# Nanobody replacements against a MYND-type domain-containing protein

The target was the MYND-type domain-containing protein from Auriculariales sp. MPI-PUGE-AT-0066.

Target sequence (possibly a single domain): MSLSSRPDTMLFTLIEQFEELYMCGGPSCLRRAEELEKPLRKCQRCRLLRYCSTDCQLEGWNWQQSPHKITCKMIPRFTAILGNVNETHGHIDNVSERIYRAVEDAGVSWHDGDLVATALSKLIFLREAIERT

Starting nanobody (numbered sequentially along the chain): QVQLVESGGGLVQAGGSLRLSCAASESTVSTVEMGWFRQAPGPEREFVATISWYGDSTYYRNSVKGRFTISRDNAKNTVYLQMNNMKPEDTAVYYCAAYGPDEKNPYKFKWYWGQGTQVTVSS

Structure prediction before any mutation:
Amino acid sequence: MSLSSRPDTMLFTLIEQFEELYMCGGPSCLRRAEELEKPLRKCQRCRLLRYCSTDCQLEGWNWQQSPHKITCKMIPRFTAILGNVNETHGHIDNVSERIYRAVEDAGVSWHDGDLVATALSKLIFLREAIERT
Amino acid sequence: QVQLVESGGGLVQAGGSLRLSCAASESTVSTVEMGWFRQAPGPEREFVATISWYGDSTYYRNSVKGRFTISRDNAKNTVYLQMNNMKPEDTAVYYCAAYGPDEKNPYKFKWYWGQGTQVTVSS
Repeated sequence: MSLSSRPDTMLFTLIEQFEELYMCGGPSCLRRAEELEKPLRKCQRCRLLRYCSTDCQLEGWNWQQSPHKITCKMIPRFTAILGNVNETHGHIDNVSERIYRAVEDAGVSWHDGDLVATALSKLIFLREAIERT
Repeated sequence: QVQLVESGGGLVQAGGSLRLSCAASESTVSTVEMGWFRQAPGPEREFVATISWYGDSTYYRNSVKGRFTISRDNAKNTVYLQMNNMKPEDTAVYYCAAYGPDEKNPYKFKWYWGQGTQVTVSS
């Protein structure tokens, strides 16, 4: 069984990859802070999604395909789990088992994880069109 | 590691239909998003459609909504793009893409790309 077949690690890897893009979460924008020559503001509740303007934040909030209003309060439960696992000095070899155990211990829904993963992956997919131009 | 092979491209008259297939060499369980991009001569590459592994959520470029449908068959590890009512502006090389874990480093994601299949719509 490979680590890549464990759904529990895919979400947390996706969260880290999304954070590294440092981009506006407005589906019609998706510009990085460096492209806009200004910093982005984090959503105060989820602390993962960033926006360059209130218009982009509203667009993301009401985005028909994957509205942030659904996932916003779910995200902190998952990022808190990731933060706790990263704070340990354990070996990387058991990271997926630690994450899986932490999610189960916290009673966090994997269905909610699927919704968060969908929201982030669609934004990343749309951003890739811009990167390839 | 996922390898993607497109098929189904070709020449079609305006108003006609084509169905593209993208066969994945491994289960799509390990990818989080799959979809299609296209690139016409001169214009830059553009997004066409996506389908999420989680929950079968789809998303379309506005210019293809109502004409194109993305779907998947998990038993065949295949994603499809049904293209109806085709227009000359749909002429492009269509690329299948997937985003998912790198087999050599499961704590990183990477893009997987097909080689592309030509679609030509004559007027």

Every structure and outcome here reflects a computed prediction of the interface, not a laboratory measurement.

## 1. E33G, S57E, A97W

Binder E33 (CDR1) formed a salt bridge with target K122, hydrogen-bonded to S121 and touched F125. Binder S57 (CDR2) had a backbone hydrogen bond with target K122, and binder A97 (CDR3) grazed target F125. Predicted engagement of the target waned sharply. No reliable binding mode emerged, leaving the cause unresolved.

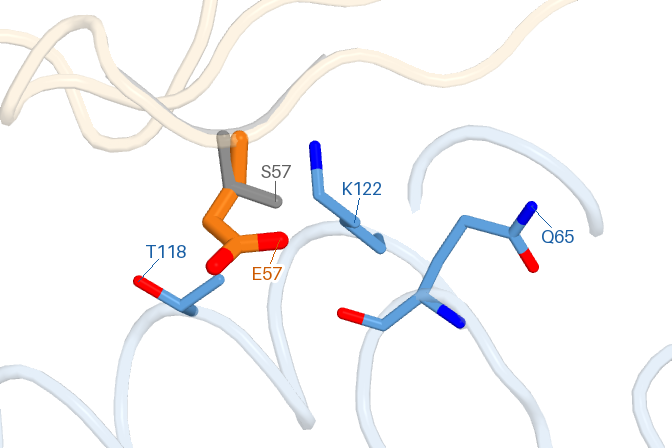
S57E overlaid on the parent's pose, with the old side chain gray, the new one orange, and target Q65, T118 and K122 blue. Here and below, any dashes link polar atoms that lie close in one sampled model; a bond that most other predictions lack is treated as absent in the text.

## 2. S57T, Y59F, Y99L

Binder S57 bonded to target K122, binder Y59 (CDR2) lay against target W63, Q65, K122 and L126, and binder Y99 (CDR3) met target I124. The computed effect on binding was strongly unfavorable. The variant could not be placed with confidence, and no single replacement could be blamed.

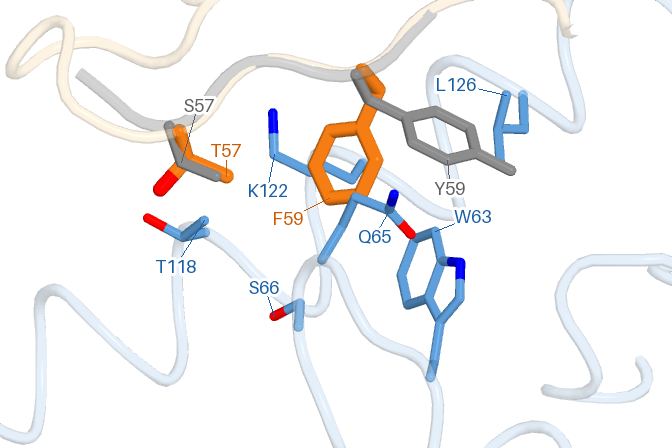
Y59F and S57T overlaid on the parent's pose, near target W63, Q65, K122 and L126.

## 3. E33D, A97L, W111E

Binder E33 and A97 both bordered target F125, while binder W111 (CDR3) covered target I124 and F125 and hydrogen-bonded to E128. In silico, affinity fell far below the parent's. The pose was uncertain, though a glutamate facing target E128 may have replaced aromatic packing with charge repulsion.

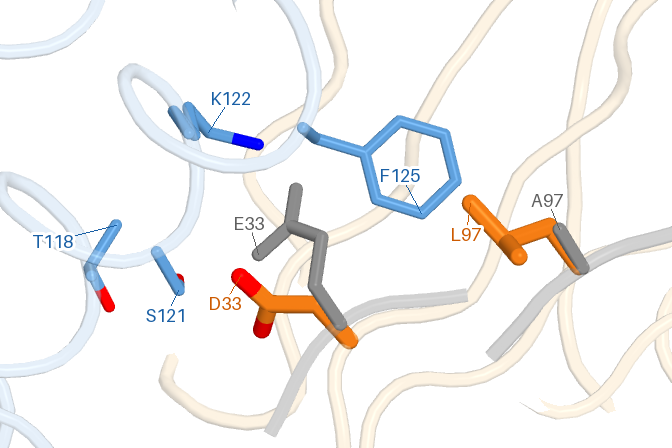
E33D and A97L overlaid on the parent's pose, near target S121, K122 and F125.

## 4. E33N, Y54S

Binder E33 paired with target K122. Binder Y54 (CDR2) touched target D114 and A117 and had a backbone hydrogen bond with T118. With both replacements present, affinity was expected to be much lower. Losing the charge or the ring might have mattered, but no dependable contacts showed which.

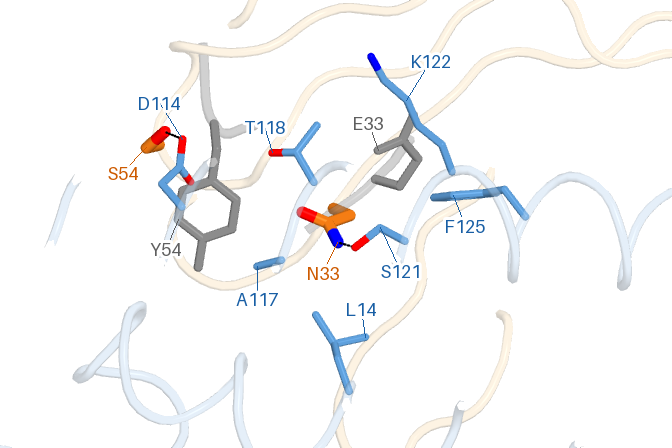
E33N and Y54S with target D114, A117, S121, K122 and F125.

## 5. T50I, S57T, Y59E

All three original CDR2 residues contacted target K122, and binder T50 also leaned on target F125. The predicted binding outlook was strongly negative. No trustworthy pose resulted. Putting a charge where binder Y59 had met the hydrophobic target residues W63 and L126 was one possible cost.

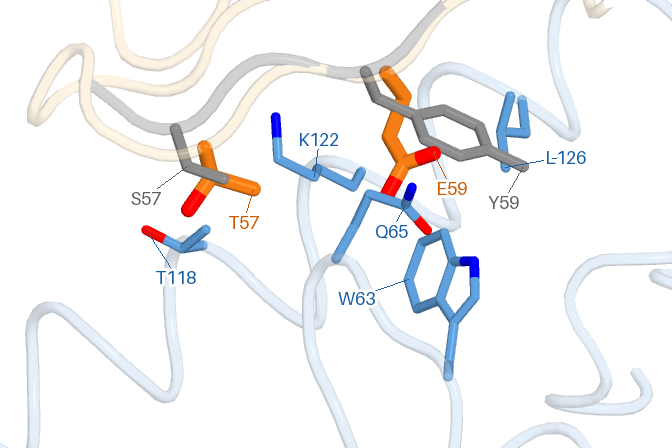
Y59E and S57T overlaid on the parent's pose, near target W63, Q65, K122 and L126.

## 6. Y54V, T58D

In CDR2, binder Y54 rested on target D114 and A117, while binder T58 only brushed target Q65 and K122. Modelled engagement persisted about unchanged, and the starting design remained the parent.

Binder V54 kept the contact with target D114 and the backbone bond with T118, and binder V29 gained a backbone bond with target R6. Binder D58 stayed peripheral. The ring at position 54 appeared dispensable in this setting.

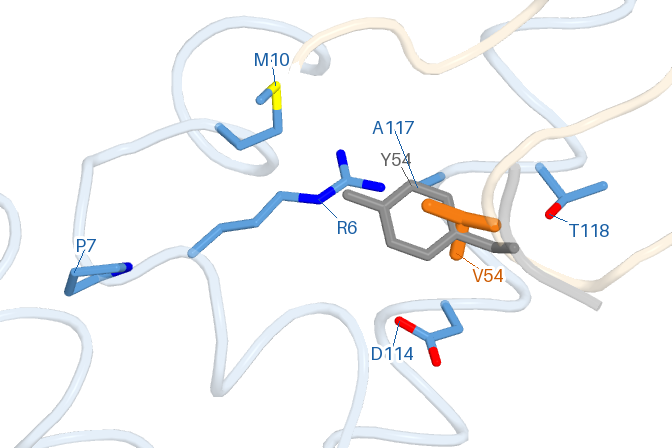
Y54V with target R6, D114, A117 and T118.

## 7. T50S, W111F

Binder T50 and W111 both touched target F125 and hydrogen-bonded to target K122 and E128, respectively. The predicted effect on binding was favorable, and this variant became the parent.

Both hydrogen bonds disappeared, but binder S50 still met target F125, and binder F111 still covered target I124, F125 and E128. Binder Y99 gained packing against target F125, while binder E33 lost its packing against target K122. The fit around F125 probably outweighed the lost bonds, although neither replacement was tested alone.

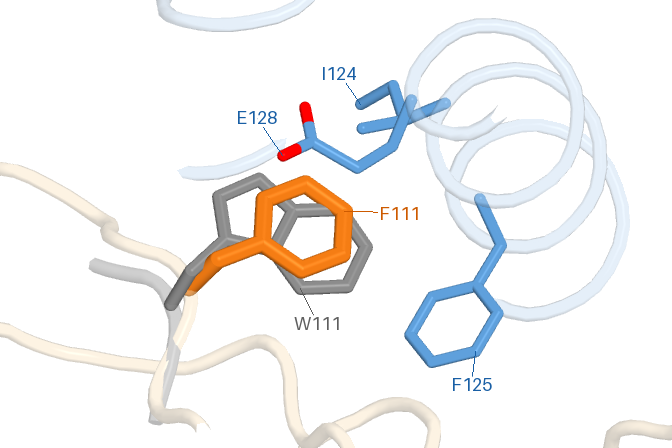
W111F with target I124, F125 and E128.

## 8. S52T, S57T, Y99A

Binder S52 and S57 (CDR2) hydrogen-bonded with target K122, and binder Y99 now spanned target L14, I124 and F125. In silico, affinity declined steeply relative to the parent. No pose was convincing. Removing a ring from this hydrophobic patch was a plausible cause, though the threonines could have contributed.

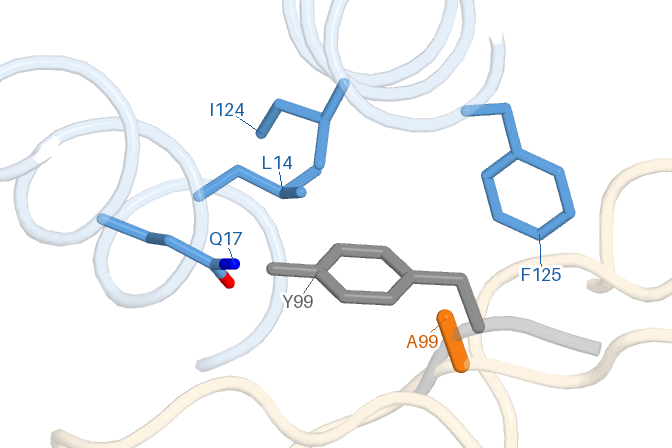
Y99A with target L14, Q17, I124 and F125.

## 9. Y99V

Binder Y99, which lay across target L14, I124 and F125, was replaced alone. Once valine was in the sequence, predicted affinity was much lower. V99 reached only target F125, while binder E33 regained packing against target K122. A short, branched side chain apparently could not bridge the patch as the ring had.

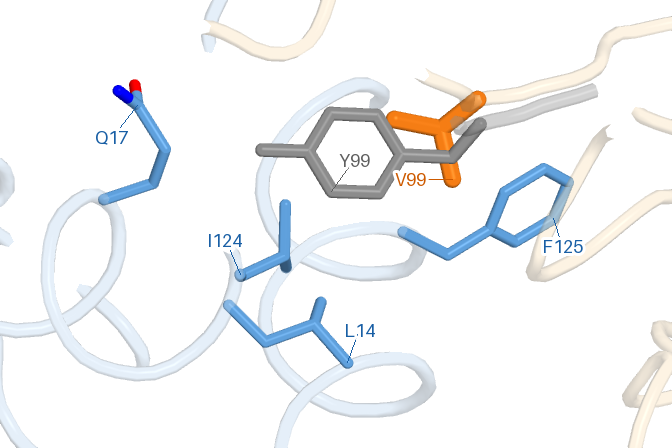
Y99V with target L14, Q17, I124 and F125.

## 10. S50L

Binder S50 touched only target F125. The computed binding outlook was positive, and S50L was carried forward.

L50 reached target S121, K122 and F125, and the pose shifted. Binder S52, Y54 and Y60 gained contacts with target D114, W110 and Q65, respectively. Target K122 lost its salt bridge with binder E33 and its backbone bond with binder S57. Leucine's broader nonpolar surface, together with the shift, seemed to more than repay those losses.

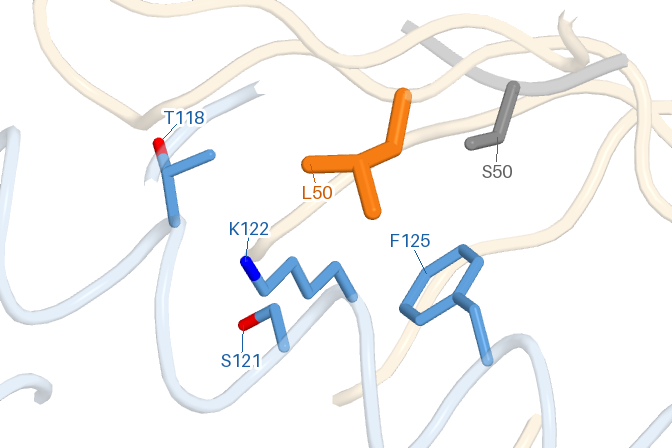
S50L with target T118, S121, K122 and F125.

## 11. P101I

Binder P101 (CDR3) sat against target M10. Predicted engagement weakened greatly. I101 met target T13 instead, and the pose moved. Despite new contacts elsewhere, binder L50, S52 and W53 lost contacts with target S121, D114 and P7, respectively. Proline's rigid ring may have held the loop in a shape that supported the wider interface.

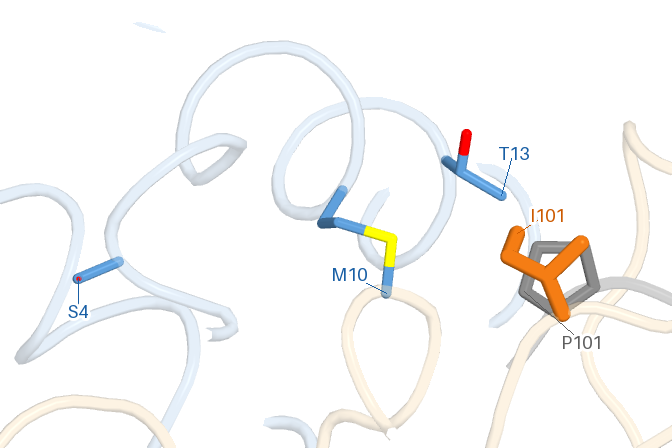
P101I with target S4, M10 and T13.

## 12. S57P, P101H, F109D

Binder S57 now hydrogen-bonded to target T118, binder P101 touched target M10, and binder F109 (CDR3) lay along target M10, T13, L14 and Q17. The modelled effect on binding was highly unfavorable. The variant had no reliable placement. Aspartate probably suited that partly nonpolar helix face poorly, and losing P101 may again have hurt.

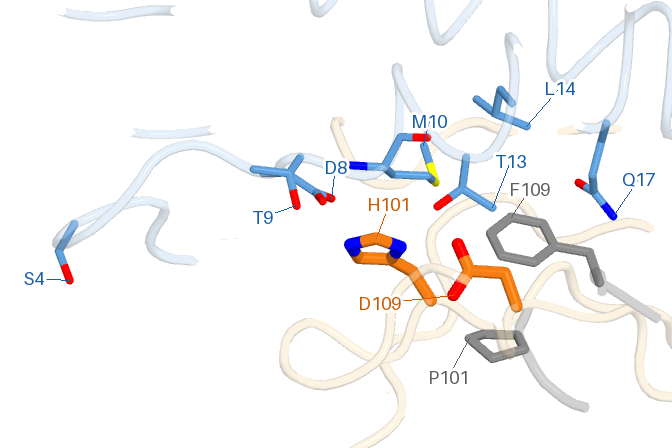
F109D and P101H with target M10, T13, L14 and Q17.

## 13. E33W, G55N, Y59F

Binder E33 hydrogen-bonded to target S121 and touched F125. Binder G55 (CDR2) skimmed target D114, and binder Y59 met target W63, Q65 and K122. In silico, affinity improved over the parent, and all three replacements were kept.

Binder W33 bridged target M10, L14, S121 and F125, binder N55 hydrogen-bonded to target T118, and binder F59 added target L126. Binder R45 and N62 gained hydrogen bonds with target T133 and Q65, while binder L50, S52 and W53 lost some contact. Greater hydrophobic burial could explain the gain, but no replacement was isolated.

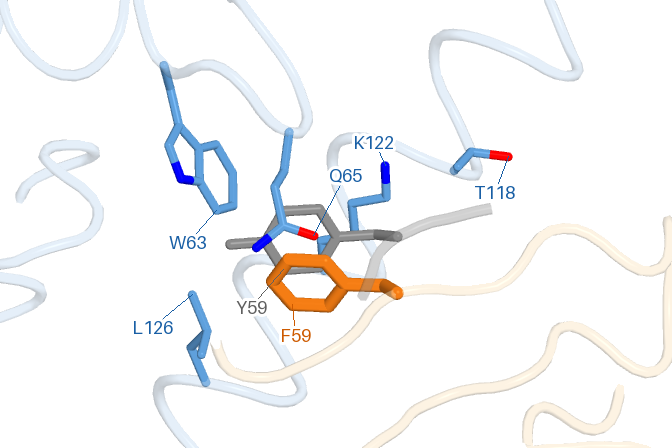
Y59F with target W63, Q65, K122 and L126.

## 14. T28S, Y107R, K108R

Binder T28 (CDR1) had no lasting target contact. In CDR3, binder Y107 touched target I92, and binder K108 formed a salt bridge with target E20. With these replacements, affinity was expected to stay about the same, and the parent was retained.

Binder R108 kept the salt bridge, and binder R107 made a backbone bond with target T13. Target Q17 gained hydrogen bonds with binder R108 and Y99 but lost packing with binder F109. These exchanges apparently balanced.

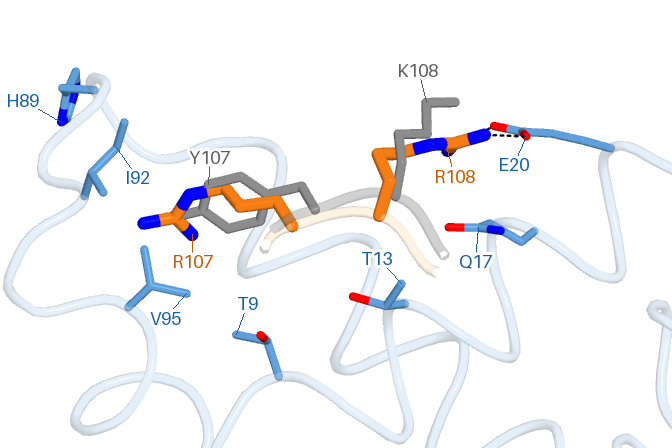
Y107R and K108R with target T13, Q17, E20 and I92.

## 15. S57G, Y107R

Binder S57 now only grazed target T118, and binder Y107 rested on target I92. The predicted binding outlook was roughly neutral, so the parent stood. Binder G57 made no consistent contact, and binder R107 just brushed target T13, Q17 and H89. Both positions seemed peripheral in this parent.

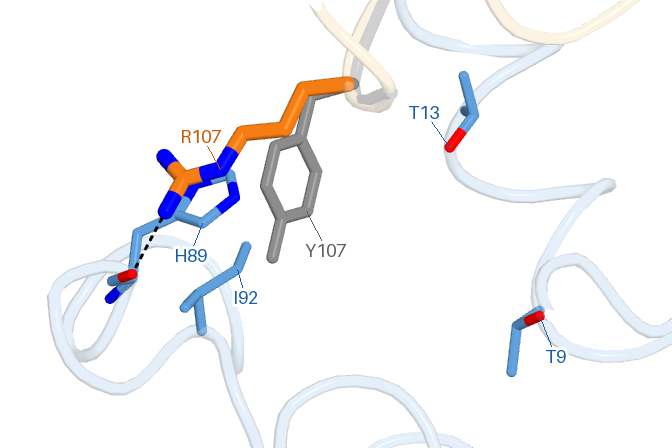
Y107R with target T9, T13, H89 and I92.

## Final design

Variant 13 was the best overall, with a confidently modelled interface and predicted binding far better than the start's. It carried E33W, T50L (by way of serine), G55N, Y59F and W111F.

Final sequence: QVQLVESGGGLVQAGGSLRLSCAASESTVSTVWMGWFRQAPGPEREFVALISWYNDSTFYRNSVKGRFTISRDNAKNTVYLQMNNMKPEDTAVYYCAAYGPDEKNPYKFKFYWGQGTQVTVSS

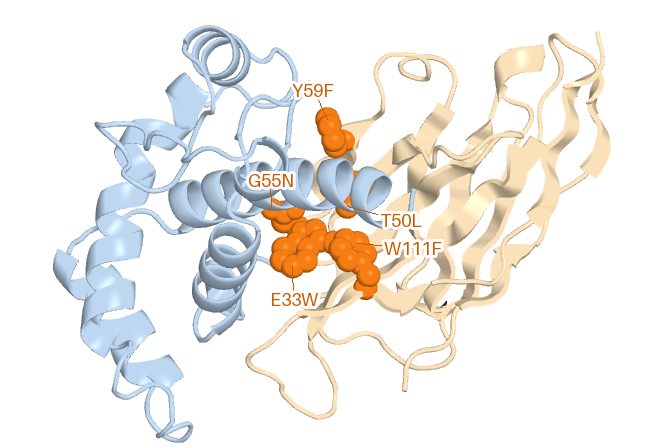
The final complex, with the target pale blue, the binder pale orange and side chains that differ from the start as orange spheres.

## What this target wants from a binder

The predictions favored an aromatic and nonpolar enclosure around target F125, built from binder W33, L50, Y99 and F111 and framework F37 and F47. On its flanks, binder F109 covered the target helix from M10 to Q17, and binder F59 met target W63 and L126. Single replacements gave the clearest preferences: leucine over serine at 50, tyrosine over valine at 99 and proline over isoleucine at 101.

Polar contacts suited the edges, including binder N55 with target T118 and a positive residue at binder 108 with target E20. The original salt bridge to target K122 was expendable once binder L50 was present. Binder positions 28, 54, 57, 58 and 107 each tolerated a replacement in at least one setting.

The predictions argued against shortening binder Y99 or replacing P101. More tentatively, they disfavored acids in place of the rings at binder 59, 109 and 111, smaller residues at 33, larger ones at 97, and S57T, all of which were tried only alongside other replacements. Such combinations could mislead, as Y59F appeared in both a large predicted loss and the final design.